The binder covered a surface of the ribosomal silencing factor RsfS, from Actinomycetota, where the face of a β-sheet lies between an exposed loop and a helical stretch. Aromatic and aliphatic side chains lined this patch, with charged residues and free backbone groups around them.

Target sequence: MTASAEALAMARVAALAAEDKLGHDVAVIDVSEQLVITDLFVIASADNERQVNAITDEVEDKMREAGYKPVRREGTREGRWALLDYIDIVIHIQHADERAFYALESLWKDCPTVDVTSDQESE

The starting design, a helical minibinder of 86 residues: SRKEKYEKELKDMIDEAEDKPPEETAEIGERVVDFVKKNFPNKDLDIKLEKIKKLIELIKKGQEALAALLKTQLNRLKIAINPSLQ

Co-folded model of the target and the binder:
Amino acid sequence: MTASAEALAMARVAALAAEDKLGHDVAVIDVSEQLVITDLFVIASADNERQVNAITDEVEDKMREAGYKPVRREGTREGRWALLDYIDIVIHIQHADERAFYALESLWKDCPTVDVTSDQESE
Amino acid sequence: SRKEKYEKELKDMIDEAEDKPPEETAEIGERVVDFVKKNFPNKDLDIKLEKIKKLIELIKKGQEALAALLKTQLNRLKIAINPSLQ
């Protein structure tokens, strides 16, 4: 099945927040056929630990402003990575040096990417 | 009942993983996948269980940050089998 309209709206909020804080390699992946009860996986990378934490904070703030609350927040105090679980979407923000980012691309290679930001820009 | 016994065993294994380091989380995840395939066969879950197995393999190869994602998926698997287990 494809991702729900609410999951897409959540992912747009998260992806735009990550881009506003200069996260790079921001991607939204439709995992609804591959994962249990999760529609979209949102990935962002940053070049240092402070930026990982700043992106995580911005994503949480923008999600809260839109009316969404996470059910799980995990990560390291050092800012190597963070995971925000909103049930319908999962957001993973990581230091670019973490190999998990490259493994995530391999893990989701059979899943379509989704453009949640195109209504304001070209592709 | 036997179903309730298996559901409790599943919940206990998944709860055990919450406080474990990535390598132990992956080992528990393997046991969970095997347990679900044996005791709650469901063709709709097969693709999802295979993806969980791939996630476990990556954690064992050193992708330790993925353990948090694995935990989310184990808990969702628990709920998919019985929504009351939360």
């Amino acid at each position: 099945m494809t991702a729900s309209a609410e999951a897409l709206a959540m992912a747009r909020v998260a992806a735009l927040a990550a881009e506003d804080k200069l996260g790079h390699d921001v991607a939204v992946i439709d995992v609804s056929e591959q994962l249990v009860i999760t529609d979209l996986f949102v990935i962002a990378s940053a070049d240092n630990e402070r930026q990982v934490n700043a992106i995580t904070d911005e994503v949480e703030d923008k999600m809260r402003e839109a009316g969404y609350k996470p059910v799980r927040r995990e990560g390291t105090r050092e800012g190597r990575w963070a995971l925000l679980d909103y049930i319908d979407i999962v957001i993973h923000i990581q230091h670019a040096d973490e190999r998990a980012f490259y493994a995530l691309e391999s893990l989701w290679k059979d899943c379509p990417t989704v453009d949640v930001t195109s209504d304001q820009e070209s592709e | 009942s036997r179903k309730e016994k298996y559901e409790k065993e599943l919940k206990d294994m998944i709860d055990e993983a919450e406080d474990k380091p990535p390598e132990e989380t992956a080992e528990i995840g393997e046991r969970v996948v095997d347990f679900v395939k044996k005791n709650f066969p469901n063709k709709d879950l097969d693709i999802k269980l295979e993806k969980i197995k791939k996630l476990i393999e990556l954690i064992k190869k050193g992708q330790e940050a993925l353990a948090a994602l694995l935990k989310t998926q184990l808990n969702r698997l628990k709920i998919a089998i019985n929504p009351s287990l939360q």

Binder helix 4 lay across the sheet and reached the target loop running from Ser32 to Thr38, while helix 3 met that loop and the helical stretch around Leu107. All structures and outcomes here came from computational prediction, and none was confirmed by experiment.

## Variant 1: p.Gln73Trp/p.Arg76Phe

Two polar residues of binder helix 4 became aromatic. Gln73 had touched target Leu35 and hydrogen-bonded to the Val36 backbone, while Arg76 had formed a salt bridge with target Asp85 and hydrogen bonds to Thr38 and the Ile87 backbone. Modelled in complex with the target, the variant was seemingly a weaker binder than the starting design. It could not be placed reliably, perhaps because the rings could not replace those polar links.

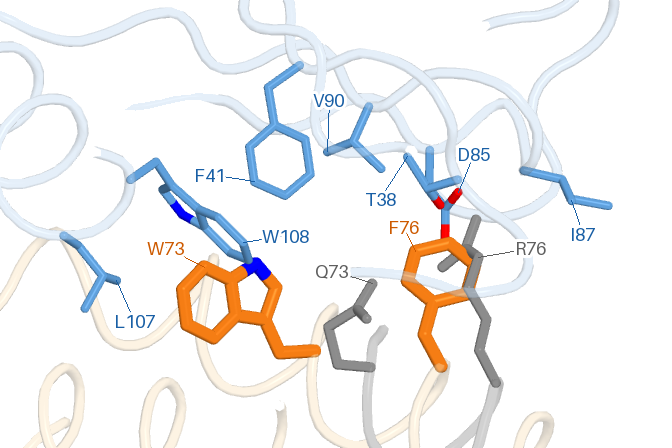
The p.Gln73Trp/p.Arg76Phe substitutions near target Thr38, Phe41, Asp85 and Trp108, with old side chains in gray, new ones in orange and target residues in blue. Here and below, any dashes link polar atoms that lie close in one sampled model; the text follows the consensus of the predictions, so the two can differ.

## Variant 2: p.Leu69Gln/p.Arg76Val

On helix 4, Leu69, which rested on target Phe41, became glutamine, and Arg76, the partner of target Asp85, became valine. For the binder in complex with the target, this was predicted to be a strongly affinity-reducing change. No dependable binding mode emerged. Either a polar amide against the aromatic ring or the missing positive charge could have been responsible.

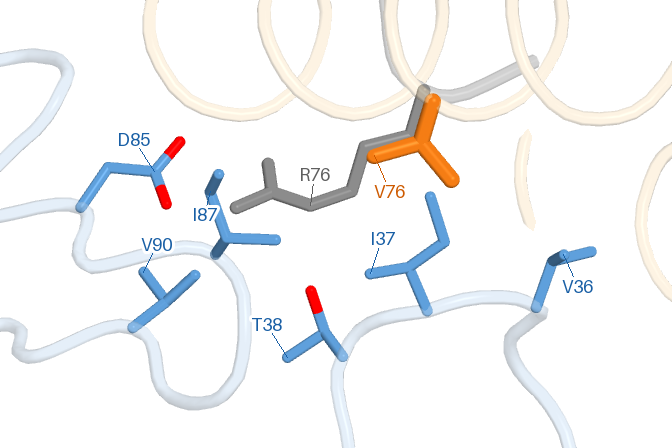
The p.Arg76Val substitution beside target Ile37, Thr38 and Asp85.

## Variant 3: p.Arg76Lys

Binder Arg76, which besides its polar links lay against target Val36, Ile37 and Ile87, became lysine. Introduced into the binder, p.Arg76Lys gave an improved predicted affinity, and this design became the running best. Lysine kept the salt bridge and both hydrogen bonds, and added another to the target Ile37 backbone. Its compact ammonium group probably fitted this cluster of oxygen atoms better than the broad guanidinium had.

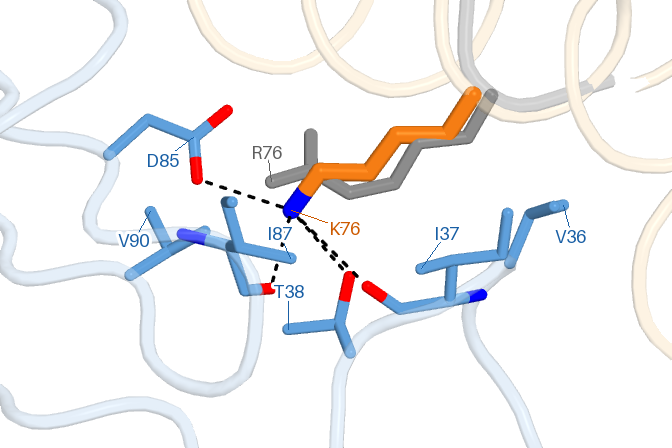
The p.Arg76Lys substitution among target Ile37, Thr38, Asp85 and Ile87.

## Variant 4: p.Gln73Ala

Alanine replaced binder Gln73, which now touched target Leu35 and Val36 and hydrogen-bonded to Thr38 and the Val36 backbone. In comparison to the running best, the binder carrying p.Gln73Ala showed a large loss of predicted affinity. Alanine made no lasting contact with the target, suggesting that glutamine's reach and amide had fastened helix 4 to the loop.

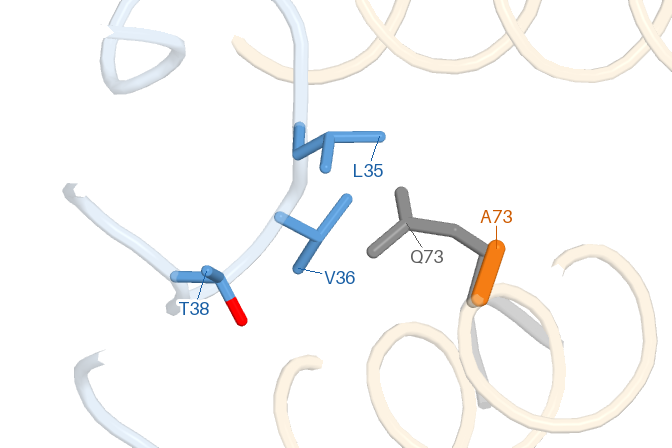
The p.Gln73Ala substitution facing target Leu35, Val36 and Thr38.

## Variant 5: p.Lys54Asp/p.Thr72Tyr

Lys54 on helix 3, which lay against target Leu107, became aspartate, and Thr72 on helix 4, against target Asp85, became tyrosine. The modelled variant was seemingly a much weaker binder, and its position on the target was uncertain. Tyrosine may have been too bulky so close to the sheet, although the aspartate could also have contributed.

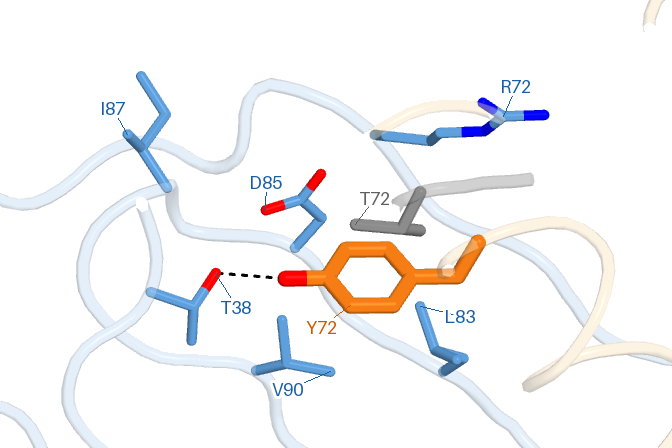
The p.Thr72Tyr substitution near target Arg72, Leu83 and Asp85.

## Variant 6: p.Leu69Ser/p.Lys76Ile

Serine replaced binder Leu69, by now nestled among target Phe41, Leu83 and Trp108, and isoleucine replaced Lys76, the partner of target Asp85. The pair was computed to be a sharply affinity-reducing change. The binder found no well-defined placement, plausibly because serine left a hydrophobic site unfilled and isoleucine offered neither charge nor side-chain hydrogen bonds.

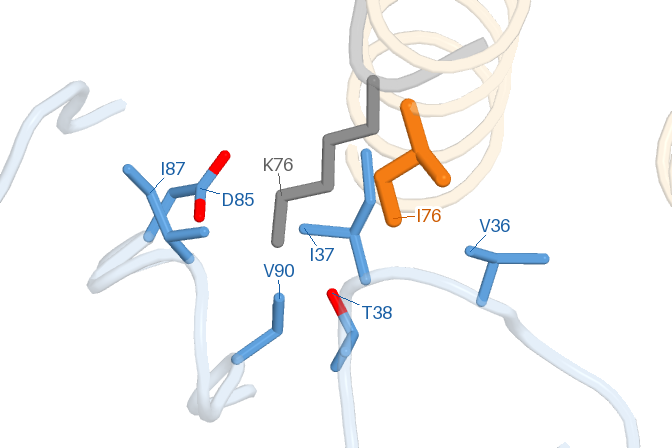
The p.Lys76Ile substitution with target Thr38, Asp85 and Ile87.

## Variant 7: p.Leu58Lys/p.Gln73Arg

Positive charges replaced Leu58 on helix 3, which touched target Leu107, and Gln73, which held the target loop. Together they gave a severely compromised predicted affinity. The binder shifted, with Lys58 against target Leu107 and Trp108. Arg73 bonded to target Thr38 and Asp85 but no longer to the Val36 backbone. A new salt bridge evidently did not compensate for the rearrangement, and Arg73 may have competed with Lys76 for the same aspartate.

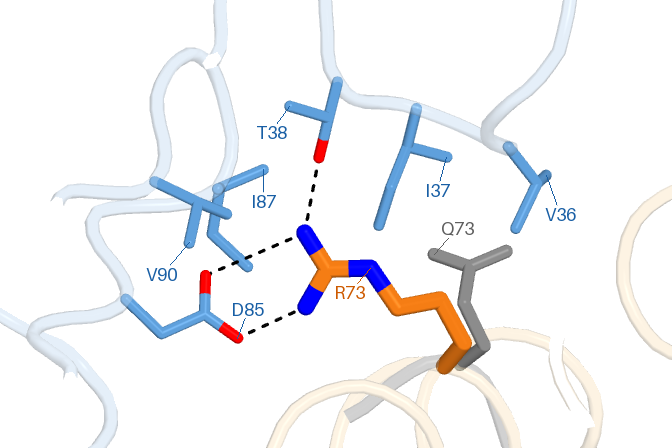
The p.Gln73Arg substitution near target Val36, Thr38 and Asp85, with the earlier binder superimposed on the new pose.

## Variant 8: p.Glu18Asp/p.Gly62Thr

Glu18 on helix 1, salt-bridged to target Arg72 and close to Glu74, was shortened to aspartate, and Gly62, a binder loop residue without a regular target contact, became threonine. Against the running best, the variant showed a large loss of computed affinity. With no trustworthy complex, the cause stayed open: aspartate may have fallen short of the arginine, or the loop may have needed glycine's backbone freedom.

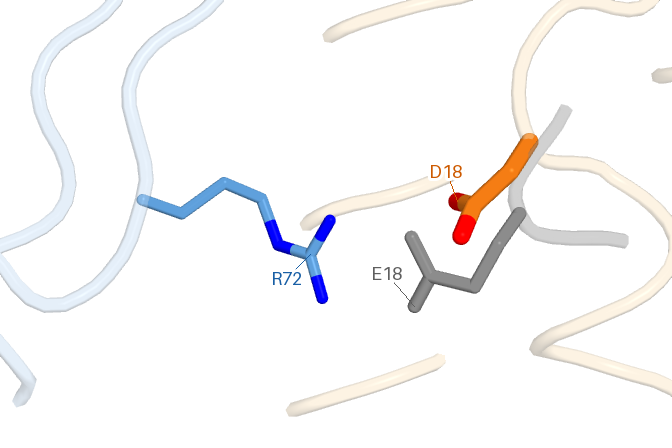
The p.Glu18Asp substitution opposite target Arg72.

## Variant 9: p.Gln63Met/p.Ala80Lys

Gln63 in the binder loop, which grazed target Ala103, became methionine, and Ala80 on helix 4, just within reach of target Val36 and Ile37, became lysine. Modelled with the target, the variant was seemingly no different as a binder and was not kept. Met63 settled against target Ala103 and Lys80 against Val36, but these peripheral contacts apparently brought little net benefit.

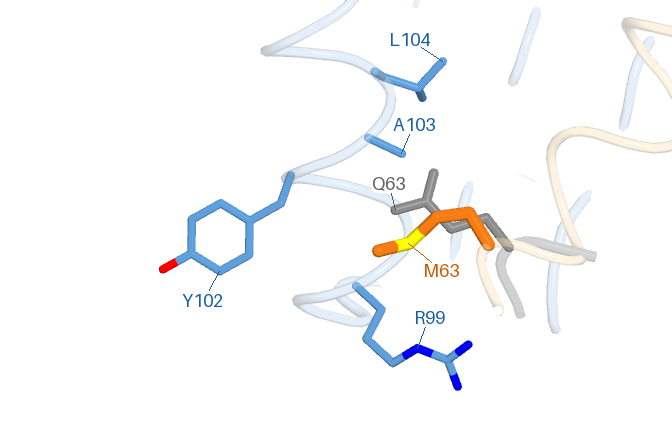
The p.Gln63Met substitution beside target Arg99, Tyr102 and Ala103.

## Variant 10: p.Glu18Arg/p.Leu66Arg

Arginines replaced Glu18, the partner of target Arg72, and Leu66 on helix 4, which lay against target Leu104 and Leu107. For the binder in the complex, this was predicted to be a heavily affinity-reducing change. No convincing arrangement was found. Burying a charge among leucines and setting one arginine against another were both likely costs.

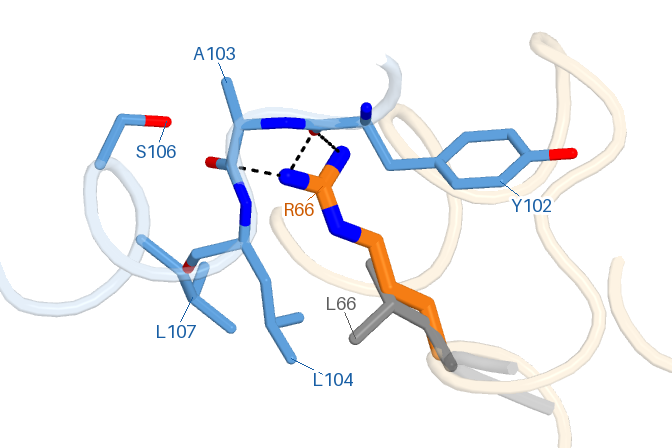
The p.Leu66Arg substitution near target Ala103, Leu104 and Leu107.

## Variant 11: p.Glu18Trp

Binder Glu18, with its salt bridge to target Arg72, became tryptophan. Introduced alone, the substitution gave a greatly compromised predicted affinity. The indole lay against the arginine, while binder Leu66 lost target Leu107 and binder Gln73 lost its hold on Val36. The ion pair may therefore have helped to seat the whole binder, or the bulky ring may have disturbed that seating.

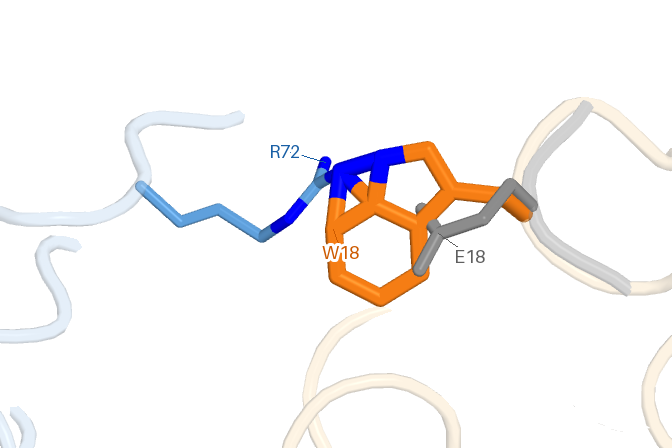
The p.Glu18Trp substitution next to target Arg72.

## Variant 12: p.Lys48Leu/p.Lys76Leu

Leucines replaced Lys48 on helix 3, which ran along target Gln34, Leu35 and Val36, and Lys76, which linked the target loop to Asp85. Compared with the running best, this binder showed a steep loss of predicted affinity and could not be docked with confidence. Losing the polar network of Lys76 was the likelier cause, though the two effects were not separated.

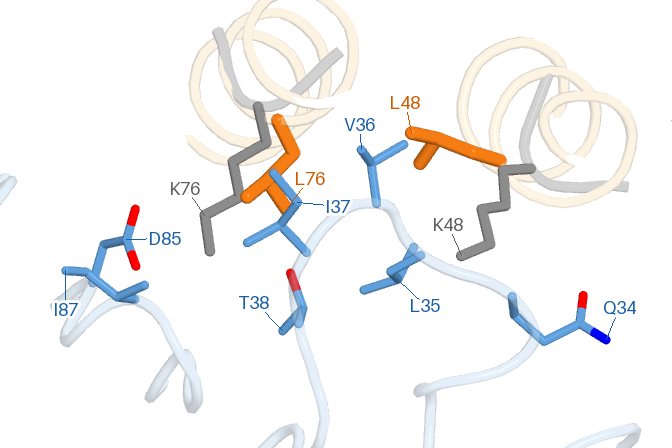
The p.Lys48Leu/p.Lys76Leu variant superimposed on the earlier design's pose, near target Gln34, Leu35, Thr38 and Asp85.

## Variant 13: p.Gln63Asp

Binder Gln63, in glancing contact with target Ala103, became aspartate. The variant, modelled in complex with the target, was seemingly a weaker binder. Asp63 gained a hydrogen bond to the target Ala100 backbone but sat near Glu98, and binder Gln73 lost its bond to target Val36. Repulsion between the carboxylates, with the loosening elsewhere, probably outweighed the new contacts.

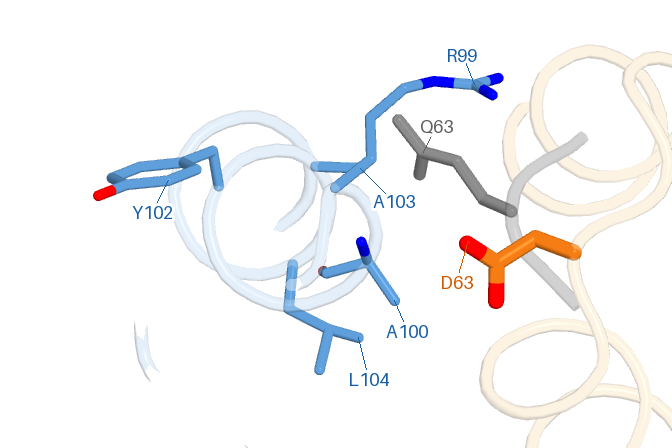
The p.Gln63Asp substitution beside target Arg99, Ala100 and Ala103.

## Variant 14: p.Leu58Tyr/p.Ala80Val

Binder Leu58, resting on target Leu107, became tyrosine, and Ala80, which only brushed target Val36 and Ile37, became valine. The pair was predicted to be an affinity-enhancing change and joined Lys76 in the running best. Tyr58 covered target Ala103 as well as Leu107 and hydrogen-bonded to Ser106, while Val80 met Ile37. Binder Lys71 also gained a salt bridge with target Glu74. Fuller packing at either edge could have explained the gain.

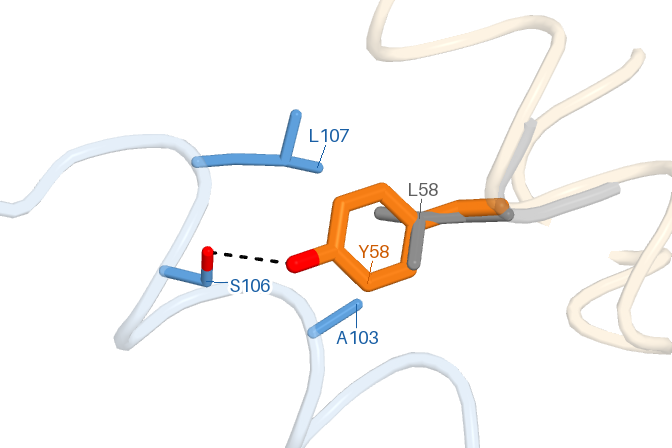
The p.Leu58Tyr substitution with target Ala103, Ser106 and Leu107.

## Variant 15: p.Gln73Met/p.Ile79Lys

On helix 4, methionine replaced Gln73, hydrogen-bonded to target Val36 and Thr38, and lysine replaced Ile79, which touched target Ile37. Introduced into the binder, they gave a badly compromised computed affinity. Lys79 still reached Ile37, but Met73 left the loop for target Trp108, and Lys76 lost its bond to the Ile37 backbone. As with alanine, the missing amide at position 73 was a likely cause.

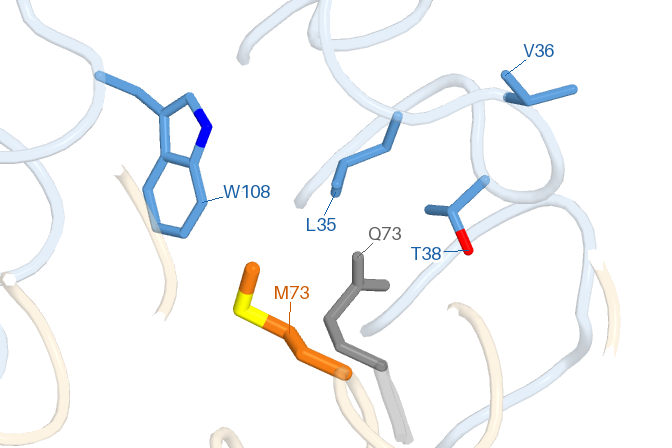
The p.Gln73Met substitution among target Leu35, Val36, Thr38 and Trp108.

## Variant 16: p.Lys54Glu/p.Ala65Pro

Binder Lys54, now scarcely reaching target Leu107, became glutamate, and Ala65, against target Trp81 at the start of helix 4, became proline. In comparison to the running best, this binder showed a gain in predicted affinity, and both substitutions were kept. Glu54 lay against Leu107, Pro65 stayed on Trp81, and Lys76 gained packing with target Ile87. Proline suits both the first turn of a helix and an aromatic face, so it may have helped, but neither substitution was tested alone.

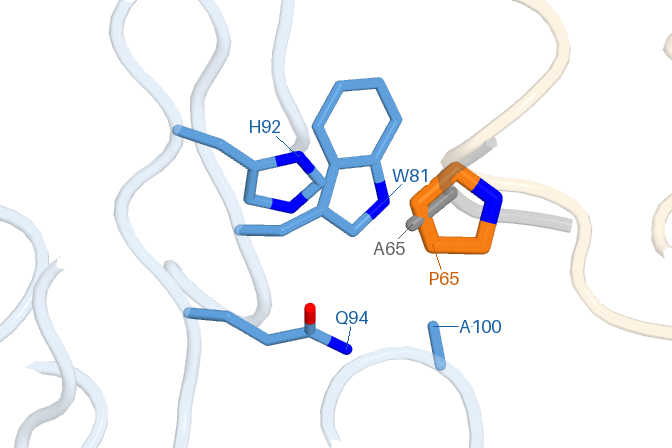
The p.Ala65Pro substitution near target Trp81, His92 and Ala100.

## Variant 17: p.Glu18Arg

Binder Glu18, still paired with target Arg72, became arginine, this time on its own. Modelled in the complex, the variant was seemingly a weaker binder and was not carried forward. Arg18 made a hydrogen bond to target Arg72 through its backbone, but the salt bridge had given way to neighbouring positive charges, which probably accounted for the loss.

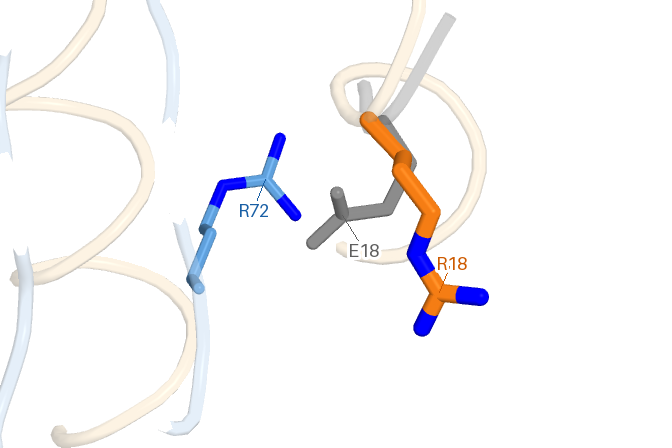
The p.Glu18Arg substitution facing target Arg72.

## The best design and what the target favored

The best design overall was variant 16, carrying p.Lys54Glu/p.Leu58Tyr/p.Ala65Pro/p.Arg76Lys/p.Ala80Val, and it was predicted to bind far better than the starting design.

Final sequence: SRKEKYEKELKDMIDEAEDKPPEETAEIGERVVDFVKKNFPNKDLDIKLEKIKELIEYIKKGQEPLAALLKTQLNKLKIVINPSLQ

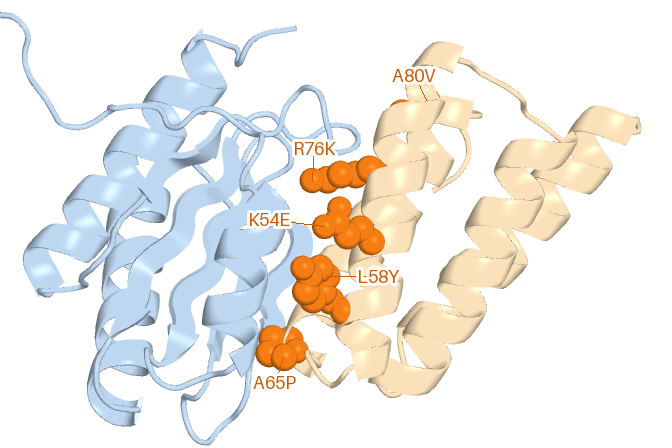
The final complex, with the target in pale blue, the binder in pale orange and the side chains that differ from the start as orange spheres.

The predictions favored a precise polar anchor on binder helix 4: glutamine at 73, bonding to target Val36 and Thr38, and lysine in preference to arginine at 76, joining Asp85 to the neighbouring loops. They also favored glutamate at binder position 18, opposite target Arg72. Single substitutions supported all three preferences.

Around these anchors, the predictions favored nonpolar packing, though that evidence came from paired substitutions. Binder Leu66 and Leu69 covered target Leu104, Leu107, Phe41 and Trp108. At the edges, the best design placed Tyr58 over target Ala103 and Leu107, the long side chain of Glu54 against Leu107, Pro65 on Trp81 and Val80 on Ile37.

The predictions argued against replacing binder Gln73 or Glu18, and against aspartate at 63, near target Glu98. They also disfavored every pair that put a hydrophobic residue at binder position 76, a polar or charged one at 66 or 69, or a bulky ring at 72. Added contacts accompanied better predicted binding only where the polar anchors stayed intact.